The target is the UPF0149 protein XF_2010 from Xylella fastidiosa.

Target sequence: MESPMHLPEVIAVQQESQQMGLSVTAPELHGSLSGLLAGGGGNGPDWLAMILADAEVAAPPKGSVLERLYQATASQLEDPDFAFQLLLADDGATLAARADALFEWCRAFLGGFGLAAHSRSVLSAEGDEILRDLAKLAQASVDDFDMNEEEEDGSLEEIEEFVRVAVLLLHGDCLIGPCAPQPLN

Starting minibinder sequence: SSYDERLADALFQGIRKWLIEHREEVVKFALENTEEDLEKLFGKVFEMLAVELGFTKKDAEFLYEHFDDFQLFFLYYVKAIVQQARRRQ

Co-folded model of the target and the binder:
Amino acid sequence: MESPMHLPEVIAVQQESQQMGLSVTAPELHGSLSGLLAGGGGNGPDWLAMILADAEVAAPPKGSVLERLYQATASQLEDPDFAFQLLLADDGATLAARADALFEWCRAFLGGFGLAAHSRSVLSAEGDEILRDLAKLAQASVDDFDMNEEEEDGSLEEIEEFVRVAVLLLHGDCLIGPCAPQPLN
Amino acid sequence: SSYDERLADALFQGIRKWLIEHREEVVKFALENTEEDLEKLFGKVFEMLAVELGFTKKDAEFLYEHFDDFQLFFLYYVKAIVQQARRRQ
């Protein structure tokens, strides 16, 4: 019917995750989900159990924050107008908190992308290079980054934009290849 | 700061908006022309956006310092648009 185009708030995702007893952050959850979807997986109701590697985790209830997160993410990845967004940190977060969330997001993304069975075998040369760059970000830490806010604040914005477009390109590579996903609603 | 987040964000938004508004023309151009031609196209788009967004001389100095980065993102966005168009055909 309708797909929400906006992600739930970071705090709402974090609160529902905690209520469900999950030990993940909102960036990790969104990163893993995004990776799974970008790689052509996540077509079934068990996506949450998959990205958490825990078969005992129940599917999110209809109308829940996590179900809305799934629907918004899937909708954004298919959007022709570049709607895909990263779920990182609230406004007012420090530079260090934003960077930590971004690196956490990237690590989770690669995990989810790896769960999609055919994600790596059909990448273009640019897709392979992009994946290597994301892997470097996934191994980064706040201590490895220059935390001079004057320099790193703008640099972090550019890295965030790179990650956004990288996800879209990887998704496109997987859609065109032999492992193209089943249609999603 | 040496990197102006507000200016960069404004330019990224302008690039995305321009590409959305010219999607069909961009797809045709990308399929019929070289990457070098796309780089030249970005040069024209960049100059037009700088004027439309009202950037000062100091703003332009910052944006030109990072021109290669914005050009790279333009090429990435174009590739995404072409992939979307191929998928629909």

All structures and binding outcomes here are computed predictions, and none has been checked by experiment.

## Trial 1: position 86

What happens to affinity when p.Arg86Trp is introduced into the binder's third helix?

Predicted affinity rises, and this variant becomes the current lead. Arg86 only grazes target Ile176, whereas tryptophan rests against both Ile176 and Gln182. Its broad ring probably makes a better cover for the nonpolar isoleucine.

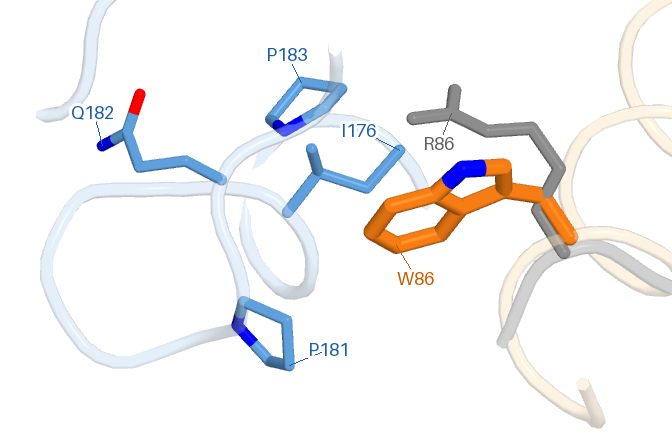
The p.Arg86Trp site, with the old side chain in gray, the new one in orange, and target Ile176, Pro181, Gln182 and Pro183 in blue. In every panel, a dashed line is a polar contact in that particular model; the description keeps to bonds found in a majority of the models.

## Trial 2: positions 9, 76 and 86

What affinity change is expected from p.Asp9Lys, p.Tyr76Gly and p.Trp86Arg together?

A predicted decrease, so the current lead stays. Tyr76, in helix 3, covers a hydrophobic patch of target Ile130, Phe162, Val165 and Leu169, which glycine leaves almost bare. Arg86 gives up the tryptophan's packing, while Lys9, in helix 1, removes a like-charge pairing with target Glu157. Lost packing is the likely cost, though no single mutation can be blamed.

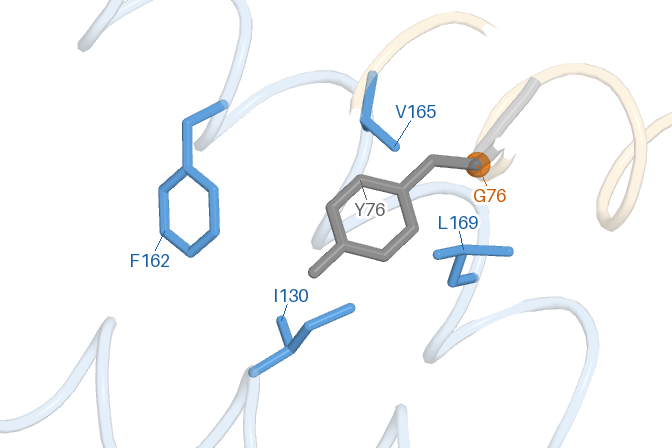
The p.Tyr76Gly site with target Ile130, Phe162, Val165 and Leu169.

## Trial 3: position 20

Before p.Ile20Lys goes on an order sheet, does it hurt binding?

Yes, predicted binding suffers, and the mutation is dropped. Ile20, in helix 1, lies against target loop residues Asp81 and Phe82. Lysine keeps only Asp81, and binder Arg23 loses its salt bridge to that aspartate. A hydrophobic partner for Phe82 seems more useful here than another positive charge.

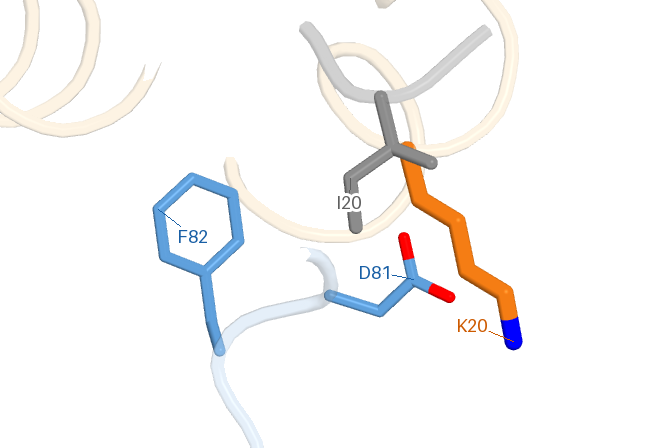
The p.Ile20Lys site with target Asp81 and Phe82.

## Trial 4: position 87

True or false: p.Arg87Met strengthens binding?

False; predicted binding is essentially unchanged, and the current lead keeps Arg87. Near the end of helix 3, this arginine forms a salt bridge with target Glu78. Methionine trades it for nonpolar contact with target Ile176, apparently an even exchange.

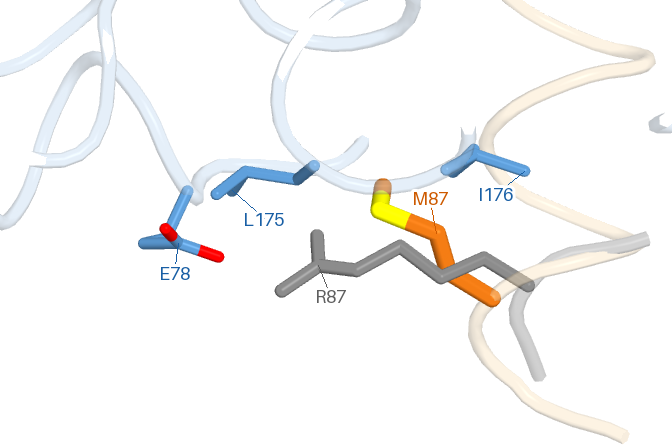
The p.Arg87Met site with target Glu78, Leu175 and Ile176.

## Trial 5: position 76

Is the p.Tyr76Phe variant expected to keep, gain or lose binding?

It is predicted to lose binding, so Tyr76 stays. Phenylalanine still meets target Val165 and Leu169 but no longer Ile130 or Phe162, and binder Lys79 loses its packing against target Glu126. Only a hydroxyl is removed, yet the ring seems to sit differently and cover less of the patch.

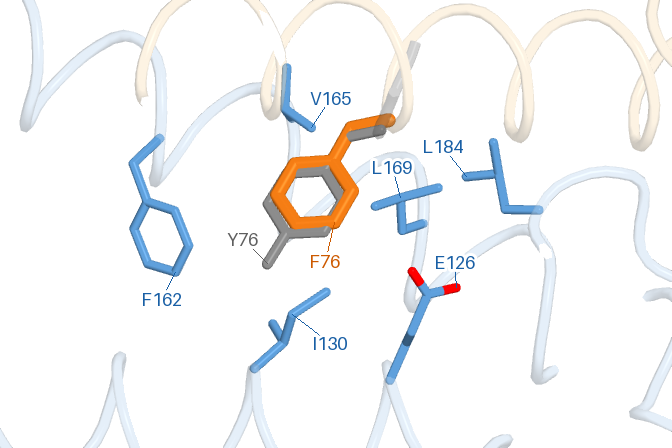
The p.Tyr76Phe site with target Glu126, Ile130, Phe162, Val165 and Leu169.

## Trial 6: positions 12 and 86

Where does a variant with p.Phe12Asn and p.Trp86Lys land relative to the current lead?

Above it in predicted binding, and both mutations carry forward. Phe12, in helix 1, presses a nonpolar ring against target Glu157, Glu158 and Glu161. The smaller asparagine hydrogen-bonds to Glu157 and still touches Glu161. Lys86 gives up the tryptophan's contacts and finds no stable partner, so position 12 is the likelier source of the gain, though it is not tested alone.

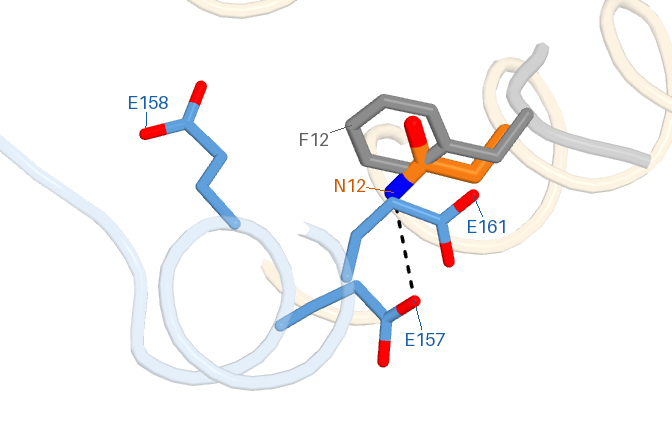
The p.Phe12Asn site with target Glu157, Glu158 and Glu161.

## Trial 7: position 4

What happens to affinity when the binder takes on p.Asp4Gly?

Predicted affinity rises slightly, and Gly4 joins the current lead. Asp4, early in helix 1, has no lasting contact with the target. Glycine's backbone hydrogen-bonds to target Asp153, and binder Glu5 gains a hydrogen bond to the backbone of target Gly154. Less negative charge or more flexibility may let this end approach the acidic surface.

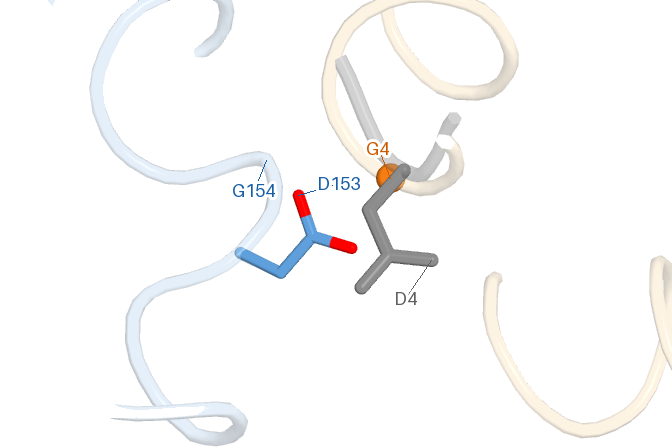
The p.Asp4Gly site with target Asp153 and Gly154.

## Trial 8: positions 2, 77 and 83

What is the expected affinity change with p.Ser2Lys, p.Tyr77His and p.Gln83Leu?

A computed decrease, and none is kept. Lys2, in the opening loop, loses serine's hydrogen bond to target Asp153. In helix 3, Leu83 reaches target Ile176 but forfeits glutamine's hydrogen bond to Asp173, while His77 preserves tyrosine's contacts with target Phe82, Glu161 and Val165. The lost hydrogen bonds may explain the drop, but the effects cannot be separated.

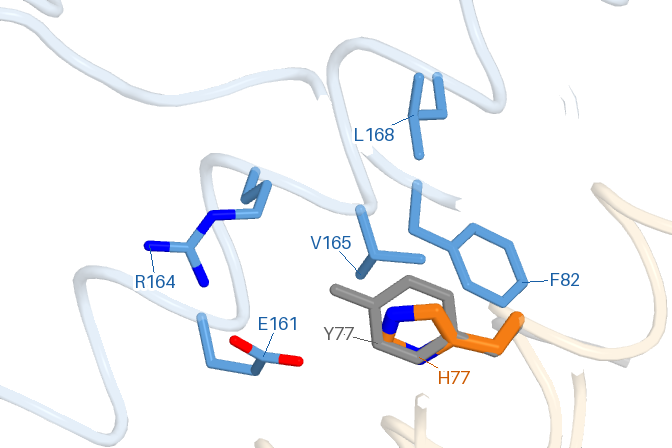
The p.Tyr77His site with target Phe82, Glu161, Arg164, Val165 and Leu168.

## Trial 9: positions 8, 9 and 76

Does combining p.Ala8Ile, p.Asp9Lys and p.Tyr76Leu hurt binding?

No, the set is predicted to be essentially neutral, and the current lead stands. In helix 1, Ile8 extends alanine's contact with target Glu157 to Gly154 and Glu158, and Lys9 replaces a negative charge beside Glu157. Leu76 holds target Phe162, Val165 and Leu169 but lets go of Glu126 and Ile130. These effects may each be small, or they may cancel.

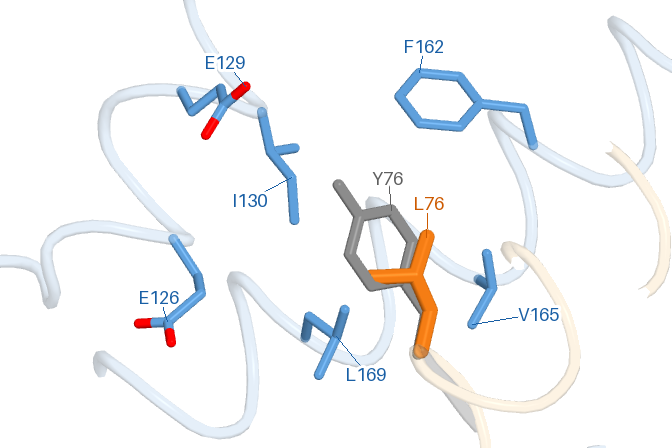
The p.Tyr76Leu site with target Glu126, Ile130, Phe162, Val165 and Leu169.

## Trial 10: positions 12, 69 and 76

True or false: p.Asn12Phe, p.Asp69Val and p.Tyr76Leu together strengthen binding?

False; predicted binding gets far weaker, and the set is discarded. Phe12 returns a bulky ring to the target's glutamates and removes the hydrogen bond to Glu157. Leu76 now reaches only target Val165 and Leu169, missing Phe162. Val69, in helix 3, replaces a like-charge pairing with target Glu158 by packing, which evidently cannot make up for the rest.

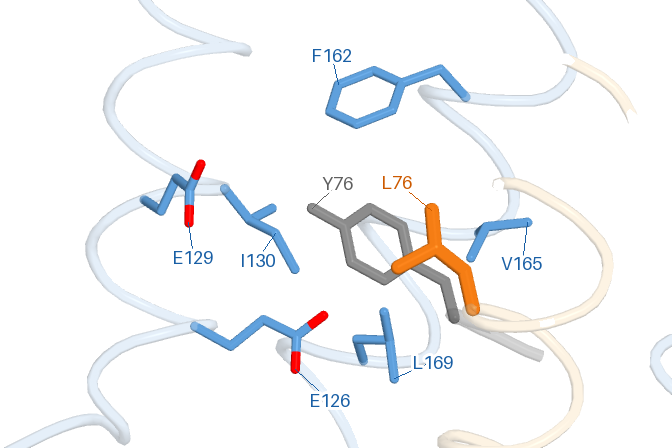
The p.Tyr76Leu mutation beside target Ile130, Phe162, Val165 and Leu169.

## Trial 11: positions 3, 69 and 76

Should a variant with p.Tyr3Lys, p.Asp69Val and p.Tyr76Leu keep, gain or lose binding?

It is predicted to keep it, without displacing the current lead. At the start of helix 1, Tyr3 only brushes target Asp153, while Lys3 leans on Glu152. Val69 again meets target Glu158, and Leu76 retains Phe162. Since trial 10 shares Val69 and Leu76, suspicion for that large loss falls on Phe12, although Lys3 could be compensating here.

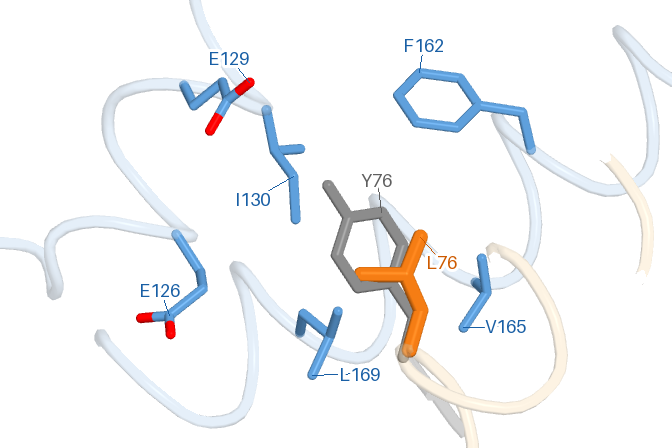
A view of p.Tyr76Leu with target Glu126, Glu129, Ile130, Phe162, Val165 and Leu169.

## Trial 12: position 76

Where does p.Tyr76Leu alone land relative to the current lead?

On par in predicted binding, so Tyr76 remains. Leucine loses target Glu126 and Ile130 but keeps Phe162, Val165 and Leu169. Neither a ring nor a hydroxyl therefore seems essential. Reaching Phe162 may be what counts, since tyrosine and leucine manage it here and the phenylalanine of trial 5 does not.

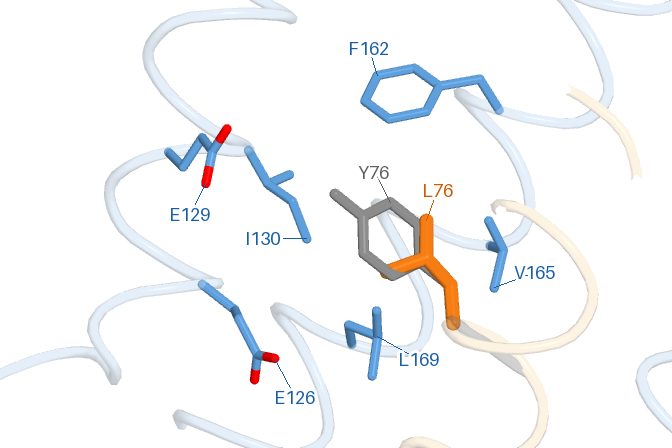
A close-up of p.Tyr76Leu with target Glu126, Ile130, Phe162, Val165 and Leu169.

## Trial 13: position 76

What happens to affinity when p.Tyr76Lys is introduced?

Predicted affinity falls sharply, and the current lead is unchanged. The variant cannot be placed reliably on the target, so there are no new contacts to read. A plausible cause is the cost of burying a charge in the hydrophobic patch that tyrosine covers.

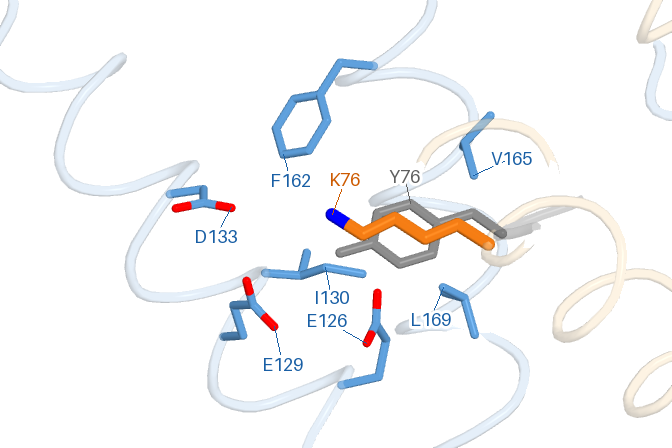
The p.Tyr76Lys site with target Glu126, Ile130, Asp133, Phe162, Val165 and Leu169.

## Trial 14: positions 12 and 62

What affinity change is expected from p.Asn12Ile with p.Phe62His?

None to speak of in the prediction, and neither is adopted. Ile12 touches target Glu157 and Glu161 without asparagine's hydrogen bond. In helix 3, His62 swaps packing against target Asp153 for a hydrogen bond to its backbone. Unless histidine masks a loss, avoiding a large ring at position 12 may matter more than being polar.

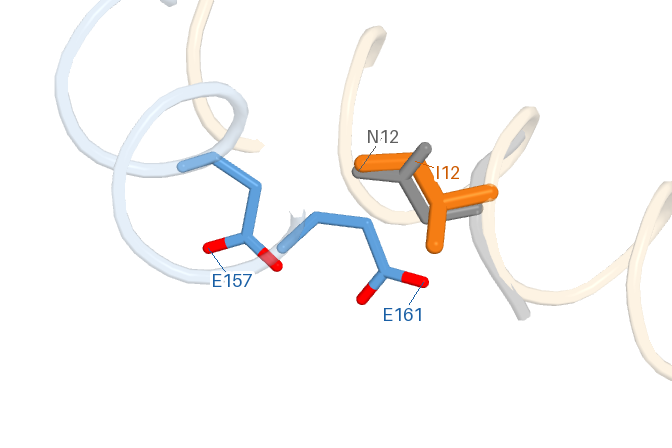
The p.Asn12Ile site with target Glu157 and Glu161.

## Trial 15: positions 9 and 73

Would pairing p.Asp9Lys with p.Phe73Ile hurt binding?

No, the modelled effect is essentially neutral, and the current lead stays. Lys9 again removes the like charge beside target Glu157. In helix 3, Phe73 spans target Glu158, Glu161 and Phe162, while the smaller isoleucine reaches only Glu161. Either the ring is dispensable or charge relief offsets its loss.

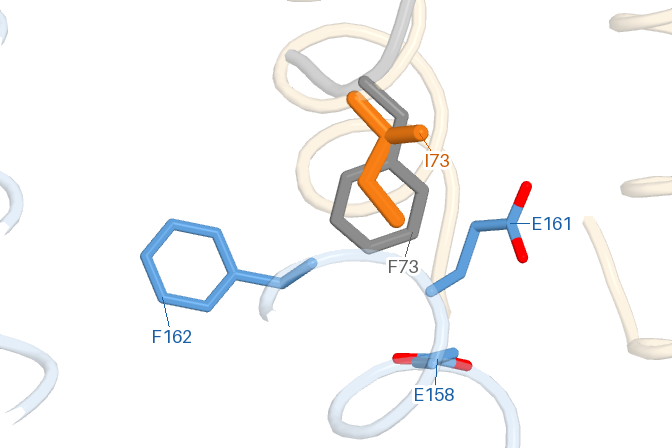
The p.Phe73Ile site with target Glu158, Glu161 and Phe162.

## Trial 16: positions 66, 73 and 80

True or false: p.His66Arg, p.Phe73Ile and p.Ala80Val, all in helix 3, strengthen binding?

True, predicted binding improves, and all three are kept. His66 hydrogen-bonds to target Glu158, whereas the longer, positively charged arginine forms salt bridges with Asp153 and Glu158 and hydrogen-bonds to Ser155 and the Asp153 backbone. Ala80 scarcely reaches target Leu169, but valine nestles against Leu168 and Leu169. Ile73 keeps target Glu161 and Phe162 while losing Glu158. Arg66 and Val80 look like the contributors, though neither is tested alone.

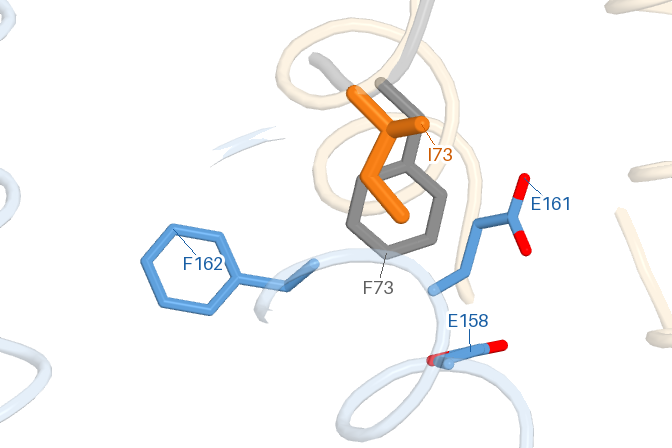
A close-up of p.Phe73Ile with target Glu158, Glu161 and Phe162.

## What this target wants

The best design overall comes from trial 16 and is predicted to bind far better than the start. It differs by p.Asp4Gly, p.Phe12Asn, p.His66Arg, p.Phe73Ile, p.Ala80Val and p.Arg86Lys.

Final sequence: SSYGERLADALNQGIRKWLIEHREEVVKFALENTEEDLEKLFGKVFEMLAVELGFTKKDAEFLYERFDDFQLIFLYYVKVIVQQAKRRQ

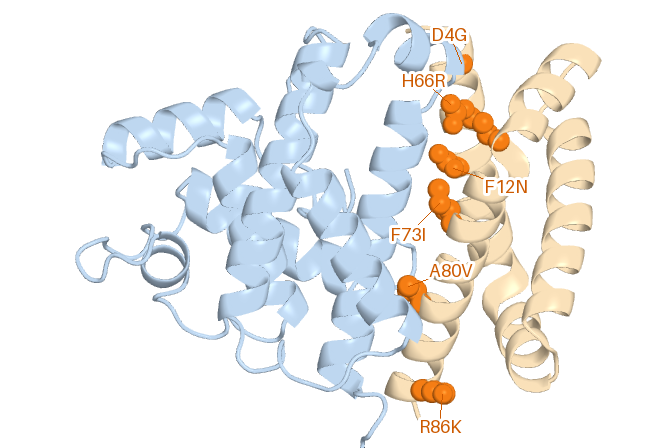
The whole final complex, with the target in pale blue, the binder in pale orange and side chains that differ from the start as orange spheres.

The predictions favor hydrophobic coverage of target Phe162, Val165 and Leu169 by tyrosine or leucine at binder position 76, possibly helped by valine at 80. They also favor a nonpolar residue at 20, which joins binder Tyr77 and Ile81 around target Phe82.

Along the target's acidic stretch from Asp153 to Glu161, the favored combination is glycine at 4, a modest side chain such as asparagine at 12, and arginine at 66. Binder Arg16, Arg23 and Lys79 add salt bridges to target Glu161, Asp81 and Glu126 respectively, though none is varied, and binder Gln83 hydrogen-bonds to target Asp173. Position 87 accepts arginine or methionine. At 86, tryptophan beats arginine, but the best design does without it.

The predictions argue against lysine or phenylalanine at 76 and lysine at 20. Less certainly, because the evidence comes from combined mutations, they also disfavor glycine at 76 and a bulky ring at 12. Acidic as this target is, positive charge appears to belong where it can reach a carboxylate without displacing central hydrophobic packing.